The surface this nanobody covered on its target, a SpoVG family protein from Eubacteriales, was made up of a strand leading into a short loop, and a helix followed by an acidic tail. The nanobody's CDR3 lay along the strand, while CDR1, CDR2 and part of the framework faced the helix and tail. Every structure and binding outcome here came from computation, and none was measured.

Target sequence: MATTVAARIDRLNNDDSKTKAYATLTINDAFAIHGVRLIQGKNGLFASMPSRTVTNEQGETEYVPFANPITKEASDAVRTCLVNAYNEAVEAQSEFNDMLNSDIEEVPDEEEPLTQSM

Starting nanobody: QVQLVESGGGSVQAGGSLRLSCAASGVGSNYEAMGWFRQAPGKQREFVAAINVVKKRKYYADSVKGRFTITRDNAKNTMYLQMDSLKPEDTAVYYCNAKLYRSEDHYDYYWGQGTQVTVSS

The two are predicted to dock like this:
Amino acid sequence: MATTVAARIDRLNNDDSKTKAYATLTINDAFAIHGVRLIQGKNGLFASMPSRTVTNEQGETEYVPFANPITKEASDAVRTCLVNAYNEAVEAQSEFNDMLNSDIEEVPDEEEPLTQSM
Amino acid sequence: QVQLVESGGGSVQAGGSLRLSCAASGVGSNYEAMGWFRQAPGKQREFVAAINVVKKRKYYADSVKGRFTITRDNAKNTMYLQMDSLKPEDTAVYYCNAKLYRSEDHYDYYWGQGTQVTVSS
Repeated sequence: MATTVAARIDRLNNDDSKTKAYATLTINDAFAIHGVRLIQGKNGLFASMPSRTVTNEQGETEYVPFANPITKEASDAVRTCLVNAYNEAVEAQSEFNDMLNSDIEEVPDEEEPLTQSM
Repeated sequence: QVQLVESGGGSVQAGGSLRLSCAASGVGSNYEAMGWFRQAPGKQREFVAAINVVKKRKYYADSVKGRFTITRDNAKNTMYLQMDSLKPEDTAVYYCNAKLYRSEDHYDYYWGQGTQVTVSS
């Protein structure tokens, strides 16, 4: 059976950090991995799994993931679905901002007083 | 730490009504805007409705004007979408989202997990 993966963007960053998004990855419609990050690297975007840090024998910091794909097919599927979800979220974010900045006729918020000068 | 949770989805017959809720947790009062998007199978996610909290304005997609009403309860940090006169074309997963001010020139955008709405002929 092939492993199915799906991704949902929980948060988009809008700053200059290398972490572009936070996501939840769903495996076989049954397990979720929270705290997945989409990181801008030198060779493009890559997925960073939730991890712990350890110090190796040379005193260097290493990251040990709590969960990770273990086949090339699974790794490629995870990256593809995360990148696709990210691009879709960025497009929706742009549309949202365009709408909010437009001069299109709007209905005032219902919480706003309507009776000041009747 | 911010989470958006949608609820209220389900199945209805054409002409029926549903009310979606989006509850926000882990937030203060730094909302700039909140809204609803939807995505049908095989289609791009599309805008449905929004509230600009700063300008105190509401926005609707042309396809839902007159049928859908967005409201917000500031005390509960909850946004609602009342959907009336539902059509099969409204079948989609509905996502709430929020734009939060973080600092100068920086905003964070959050998305919920989605709730399924199915409208039968």

Residues are numbered sequentially along each chain, without an antibody numbering scheme. Each step made its substitutions in the reference, meaning the best design up to that point, and was compared with it.

## Step 1: Lys99Tyr

The Lys99Tyr variant was predicted to lose much of its affinity for the target. In the starting design, this CDR3 lysine hydrogen-bonded to Asn97 on the target's helix. With tyrosine, the nanobody could not be placed reliably, so there were no new contacts to examine. A rigid ring may have fitted poorly where a slim, flexible chain had reached its partner.

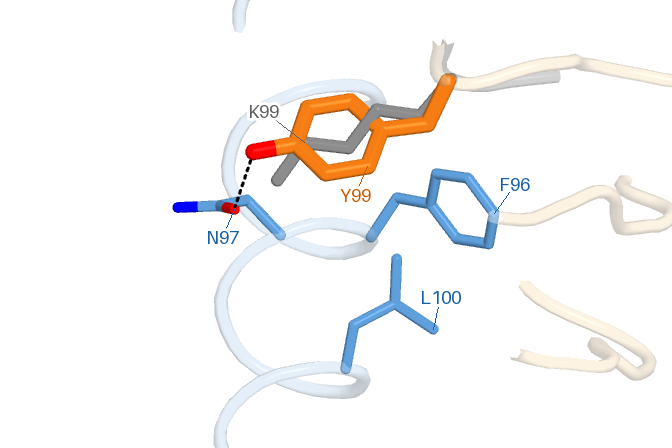
Lys99Tyr near target Phe96, Asn97 and Leu100, with the old side chain in gray, the new one in orange and the target's residues in blue. Each close-up shows one of several predicted models, with close polar atoms joined by dashes; the text follows the consensus of the predictions, so the two can differ.

## Step 2: Asn97Val + Tyr110Pro

Predicted affinity for the Asn97Val + Tyr110Pro variant went down. Both substitutions were in CDR3. Valine rested against target Phe96, as asparagine had. Tyr110 had lain against target Arg11 and hydrogen-bonded to it, whereas proline only grazed target Asp10. The nanobody's Ala33 also lost touch with Phe96. Giving up Arg11 was a plausible cost, but the two substitutions could not be judged separately.

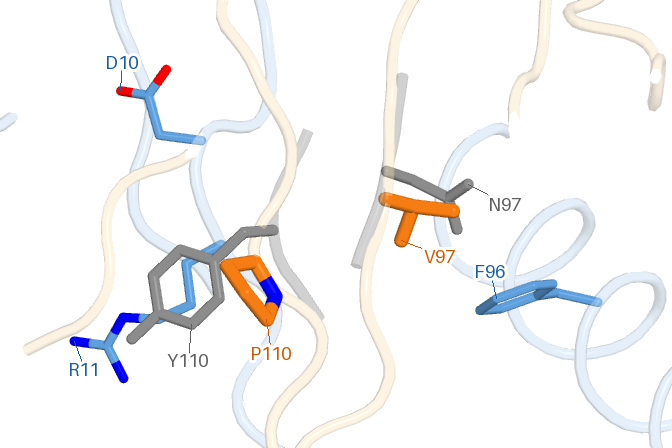
Asn97Val + Tyr110Pro, with target Asp10, Arg11 and Phe96.

## Step 3: Tyr110Asp

Introduced into the nanobody, Tyr110Asp was a predicted improvement for binding. Aspartate replaced tyrosine's packing and hydrogen bond with a salt bridge to target Arg11, and the nanobody's nearby Asp108 gained packing against the same arginine. A negative charge probably complemented this positive spot on the strand better than an aromatic ring did. The variant became the reference.

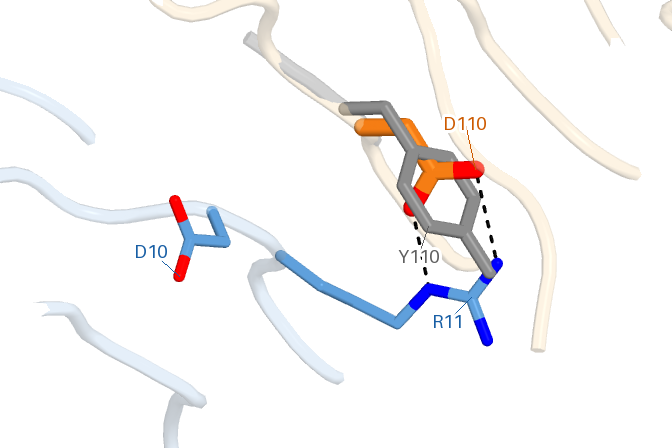
Tyr110Asp beside target Asp10 and Arg11.

## Step 4: Lys56Arg

The Lys56Arg variant was expected to bind about as well as the reference. This CDR2 lysine only brushed Asp109 in the target's tail, while arginine formed a backbone-to-backbone hydrogen bond with it. The swap preserved the charge, and the new bond, which did not involve the side chain, apparently added little. The reference kept its lysine.

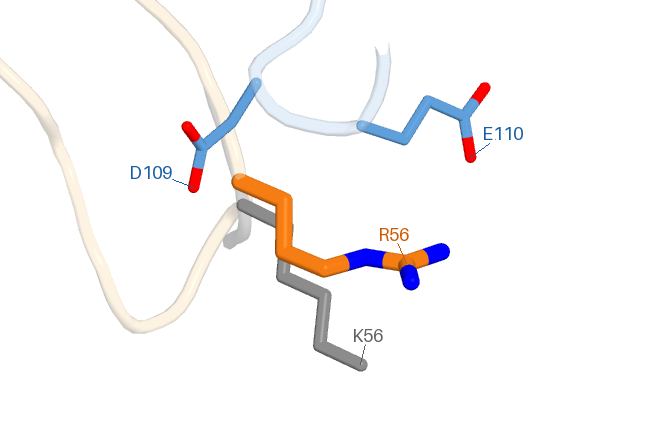
Lys56Arg near target Asp109 and Glu110.

## Step 5: Gly35Arg

The complex bearing Gly35Arg was predicted to be far looser than the reference complex. Gly35, in CDR1, had lightly touched target Phe96, and the arginine variant had no dependable binding position. The likely explanation was crowding: glycine left room for the target's ring, while arginine brought bulk and charge to a hydrophobic patch.

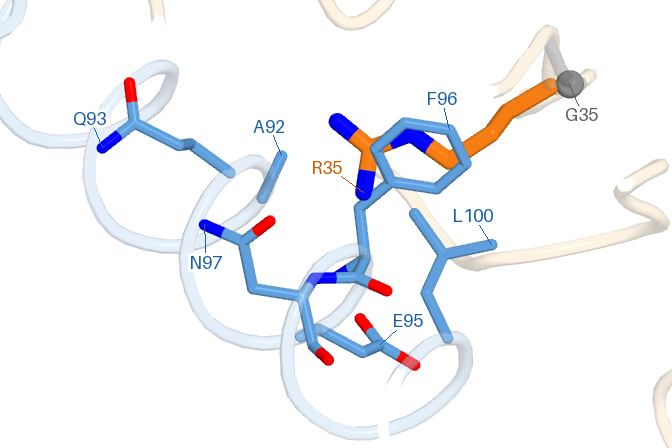
Gly35Arg laid onto the earlier design's pose, with target Ala92, Gln93, Glu95, Phe96, Asn97 and Leu100.

## Step 6: Lys58Thr + His106Lys

The Lys58Thr + His106Lys variant was predicted to gain affinity. In CDR2, Lys58 had made a backbone hydrogen bond with target Val107 and leaned on target Asp109, but threonine kept no lasting contact. In CDR3, Lys106 sat against target Asp15, as histidine had.

A more reliably positive residue beside that aspartate may have helped, though no salt bridge appeared. The contacts did not explain the gain, and neither substitution could claim it alone. Both were carried forward.

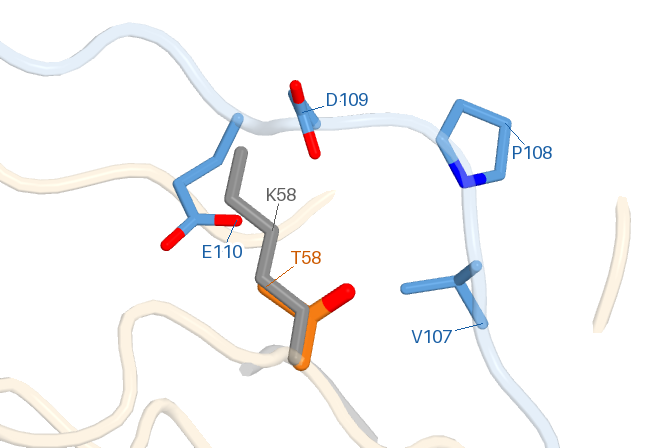
Lys58Thr beside target Val107, Pro108, Asp109 and Glu110.

## Step 7: Asn52Tyr + Arg57Glu

With Asn52Tyr + Arg57Glu, both in CDR2, predicted affinity fell sharply. Tyrosine packed against target Leu100 and Ile104, where asparagine had only skimmed Leu100. Arg57 had been loosely in touch with target Asp103 and Glu110, and glutamate found no stable partner. The nanobody's Tyr59 also lost its packing with target Met99 and its hydrogen bond to the Leu100 backbone. Repulsion from the acidic tail, displacement by the new ring, or both could have been responsible.

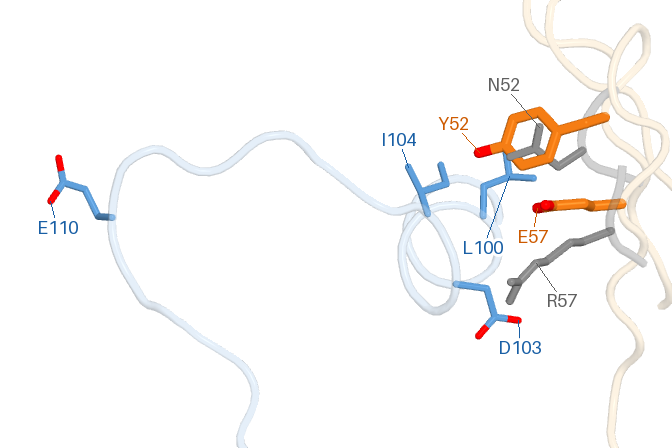
Asn52Tyr + Arg57Glu, with target Leu100, Asp103, Ile104 and Glu110.

## Step 8: Lys56Tyr

Lys56Tyr was a neutral change for predicted binding. By this point the nanobody's Lys56 had no persistent contact with the target, and tyrosine made none either. A side chain left outside the interface could apparently trade its charge for a ring at little cost. The reference was unchanged.

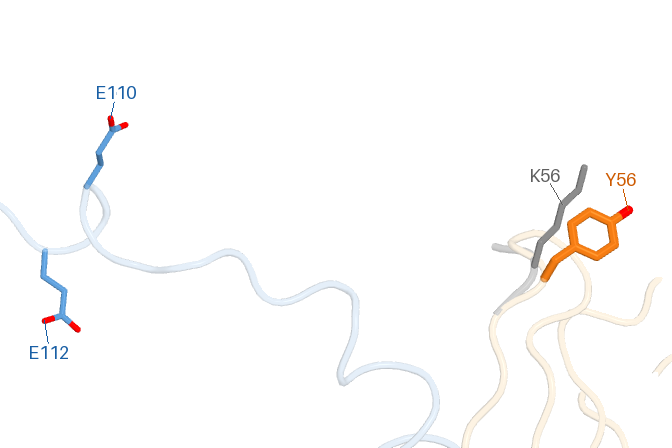
Lys56Tyr, with target Glu110 and Glu112.

## Step 9: Lys55Pro + Asn97Gln

The Lys55Pro + Asn97Gln variant was expected to bind far less avidly than the reference. Lys55 in CDR2 had just reached target Leu100, and proline lost that touch. In CDR3, glutamine lay against target Phe96 as asparagine had. Such small contact changes did not account for the drop. Proline may have strained its loop, or the longer amide may have fitted badly beside Phe96.

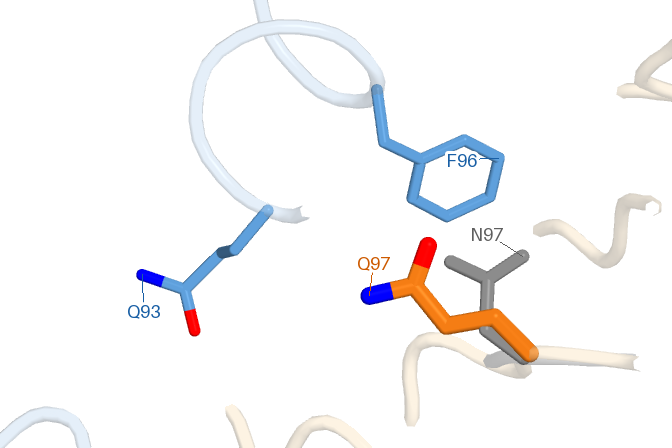
Asn97Gln near target Gln93 and Phe96.

## Step 10: Lys56Arg + Arg102Ser

The modelled complex with Lys56Arg + Arg102Ser was looser than the reference complex. Position 56 stayed clear of the target with either side chain. In CDR3, serine gave up Arg102's salt bridge with target Asp15, and the nanobody settled differently. Its Lys106 left Asp15, its Tyr107 lost a backbone bond with target Asn14, and its Asp108 lost a salt bridge with target Arg11.

Because Lys56Arg alone had been neutral in an earlier reference, Arg102Ser was the likelier cause. The arginine may have anchored this end of CDR3.

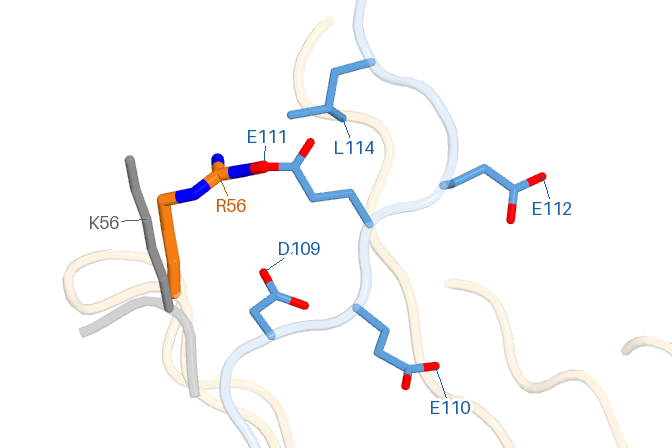
Lys56Arg, with target Asp109, Glu110, Glu111, Glu112 and Leu114.

## Step 11: Ala33Leu

The Ala33Leu variant was predicted to lose a great deal of affinity. Leucine touched the same target residues as this CDR1 alanine had, Phe96 and Leu100, but neighbouring contacts gave way. The nanobody's Phe47 came off target Glu95, its Tyr59 lost the hydrogen bond to the Leu100 backbone, and its Lys99 lost the one to target Asn97. Although leucine suited the hydrophobic chemistry, its size probably wedged the surfaces apart.

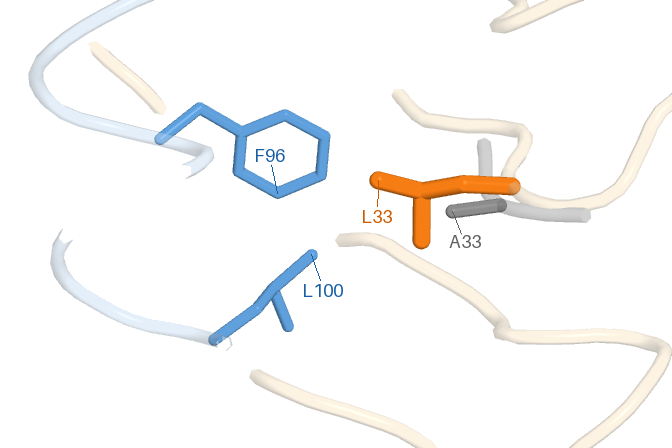
Ala33Leu beside target Phe96 and Leu100.

## Step 12: Lys56Arg + Tyr109Lys

Predicted affinity for the Lys56Arg + Tyr109Lys variant dropped steeply. Lys56 had been out of contact, but Tyr109 in CDR3 bridged strand and helix. Its backbone paired with target Leu12, while its side chain packed against target Gln93 and Asn97 and hydrogen-bonded to the latter. The variant yielded no trustworthy model of the complex. Given the earlier tolerance at position 56, suspicion fell on placing a charge in the sheltered space the ring had filled.

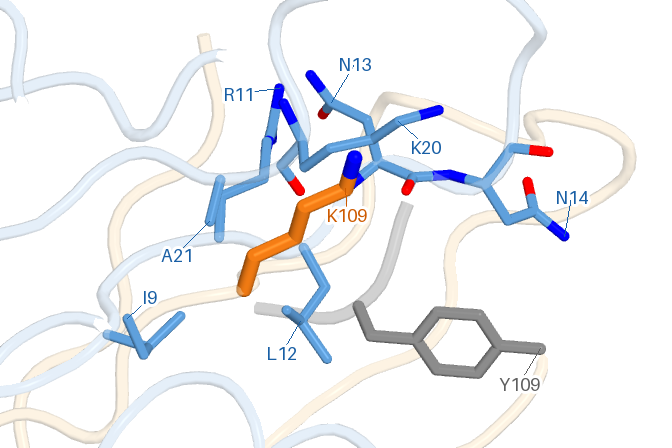
Tyr109Lys laid onto the earlier design's pose, with target Ile9, Arg11, Leu12, Asn13, Asn14, Lys20 and Ala21.

## Step 13: Asp108Gln

In CDR3, Asp108Gln left predicted binding essentially unchanged. Glutamine kept aspartate's packing against target Arg11 but lost the salt bridge, and the nanobody's Tyr109 gained contact with target Leu12. With the nanobody's Asp110 already available to pair with Arg11, the neighbouring acid may have been dispensable. The reference kept Asp108.

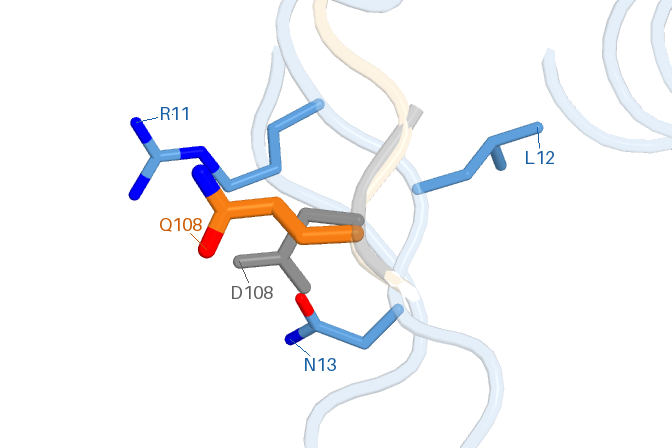
Asp108Gln beside target Arg11, Leu12 and Asn13.

## Step 14: Tyr109Met

The Tyr109Met variant was expected to bind more avidly than the reference. Methionine kept the backbone bond with target Leu12 and the contact with Gln93. It gave up tyrosine's contacts with target Asn97, and its side chain nestled against Leu12 and Phe96 instead. The nanobody's Phe47 also gained packing with Phe96, and its Tyr107 with target Asn14 and Gln93.

A flexible, uncharged chain seemed to suit the hydrophobic space between strand and helix, which would also fit the poor showing of lysine there. Met109 joined the reference.

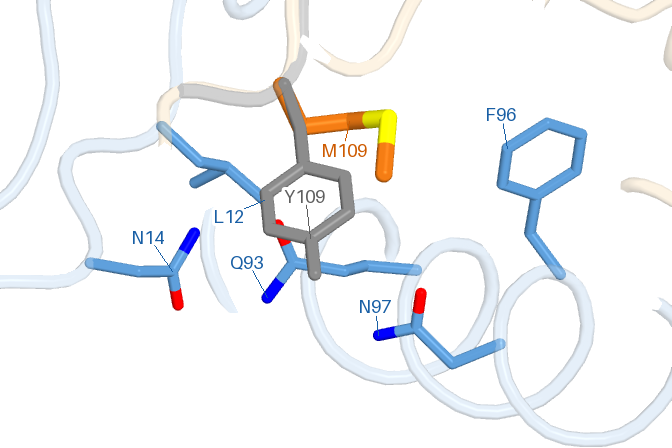
Tyr109Met among target Leu12, Asn14, Gln93, Phe96 and Asn97.

## Step 15: Tyr107Met

The complex bearing Tyr107Met was predicted to be much looser than the reference complex. This CDR3 tyrosine had paired its backbone with target Asn14, packed against Asn14 and Gln93, and hydrogen-bonded to target Asn97. Methionine retained only a backbone hydrogen bond to Asn14, and the nanobody's Asp108 lost its salt bridge with target Arg11. The swap that helped at position 109 met polar partners here, which probably favored a broad ring with a hydroxyl group.

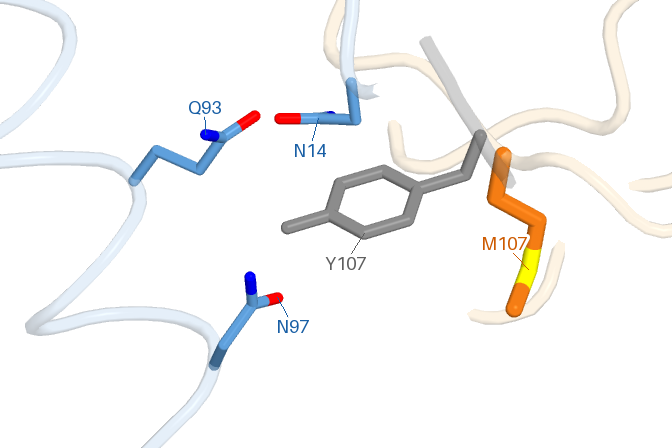
Tyr107Met near target Asn14, Gln93 and Asn97.

## Step 16: Asn97Ala + Asp110Glu

The Asn97Ala + Asp110Glu variant was predicted to suffer a large loss of affinity. Alanine no longer reached target Phe96 as the nanobody's Asn97 had. Glutamate preserved the salt bridge with target Arg11 and added packing against it. A gap beside Phe96 was a plausible cause, though the longer acid may also have disturbed CDR3, and neither substitution was tested alone.

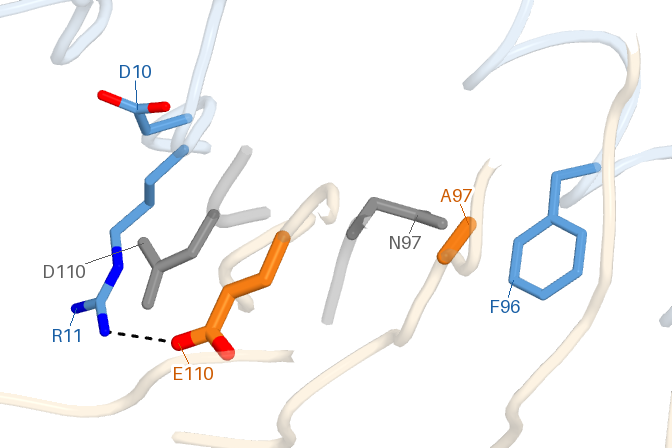
Asn97Ala + Asp110Glu, with target Asp10, Arg11 and Phe96.

## Step 17: Tyr59Trp + Asp110Asn

Predicted affinity for the Tyr59Trp + Asp110Asn variant declined. In CDR2, tryptophan kept tyrosine's packing with target Met99 and Leu100, but exchanged its contact and hydrogen bond with target Asp103 for a bond to the Met99 backbone. In CDR3, asparagine touched target Arg11 without the charge needed for a salt bridge. Either loss could have mattered.

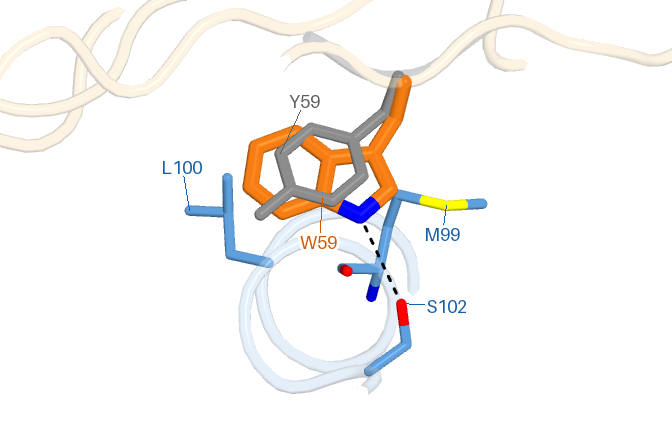
Tyr59Trp with target Met99, Leu100 and Ser102, the old binder laid onto the new pose.

## The best design

The best design was the reference from step 14, carrying Lys58Thr + His106Lys + Tyr109Met + Tyr110Asp. It was predicted to bind far better than the starting nanobody, with a confidently modelled interface.

Final nanobody: QVQLVESGGGSVQAGGSLRLSCAASGVGSNYEAMGWFRQAPGKQREFVAAINVVKKRTYYADSVKGRFTITRDNAKNTMYLQMDSLKPEDTAVYYCNAKLYRSEDKYDMDWGQGTQVTVSS

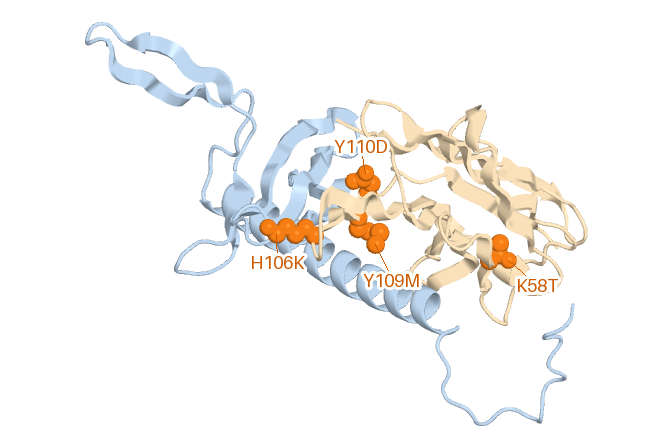
The whole final complex, with the target in pale blue, the nanobody in pale orange and the side chains that differ from the start as orange spheres.

## What this target wants from a binder

On the helix, the predictions favored a close fit around target Phe96, Met99 and Leu100. The nanobody supplied it with aromatic Phe37, Phe47 and Tyr59, and small Ala33, Gly35 and Ala50. Lys99 offered a hydrogen bond to target Asn97. The nanobody's own Asn97 looked worth keeping too, although it was only ever changed alongside another residue.

Along the strand, the favored CDR3 paired its backbone with target Leu12 and Asn14, with framework Trp111 continuing the pairing at Asp10. It placed a flexible, hydrophobic methionine at 109 and a hydrogen-bonding tyrosine at 107. Its charges complemented the target's, with Asp110 facing Arg11, and Arg102 and Lys106 near Asp15. In CDR2, Arg57 ended up in a salt bridge with target Asp103.

The predictions argued against added bulk at nanobody positions 33 and 35, a ring at 99 and methionine at 107. Less directly, they also argued against a positive charge at 109 and the loss of one at 57 or 102. Position 56 tolerated both replacements tried, 108 could do without its charge, and the contacts that positions 56 and 58 made with the far part of the acidic tail appeared expendable.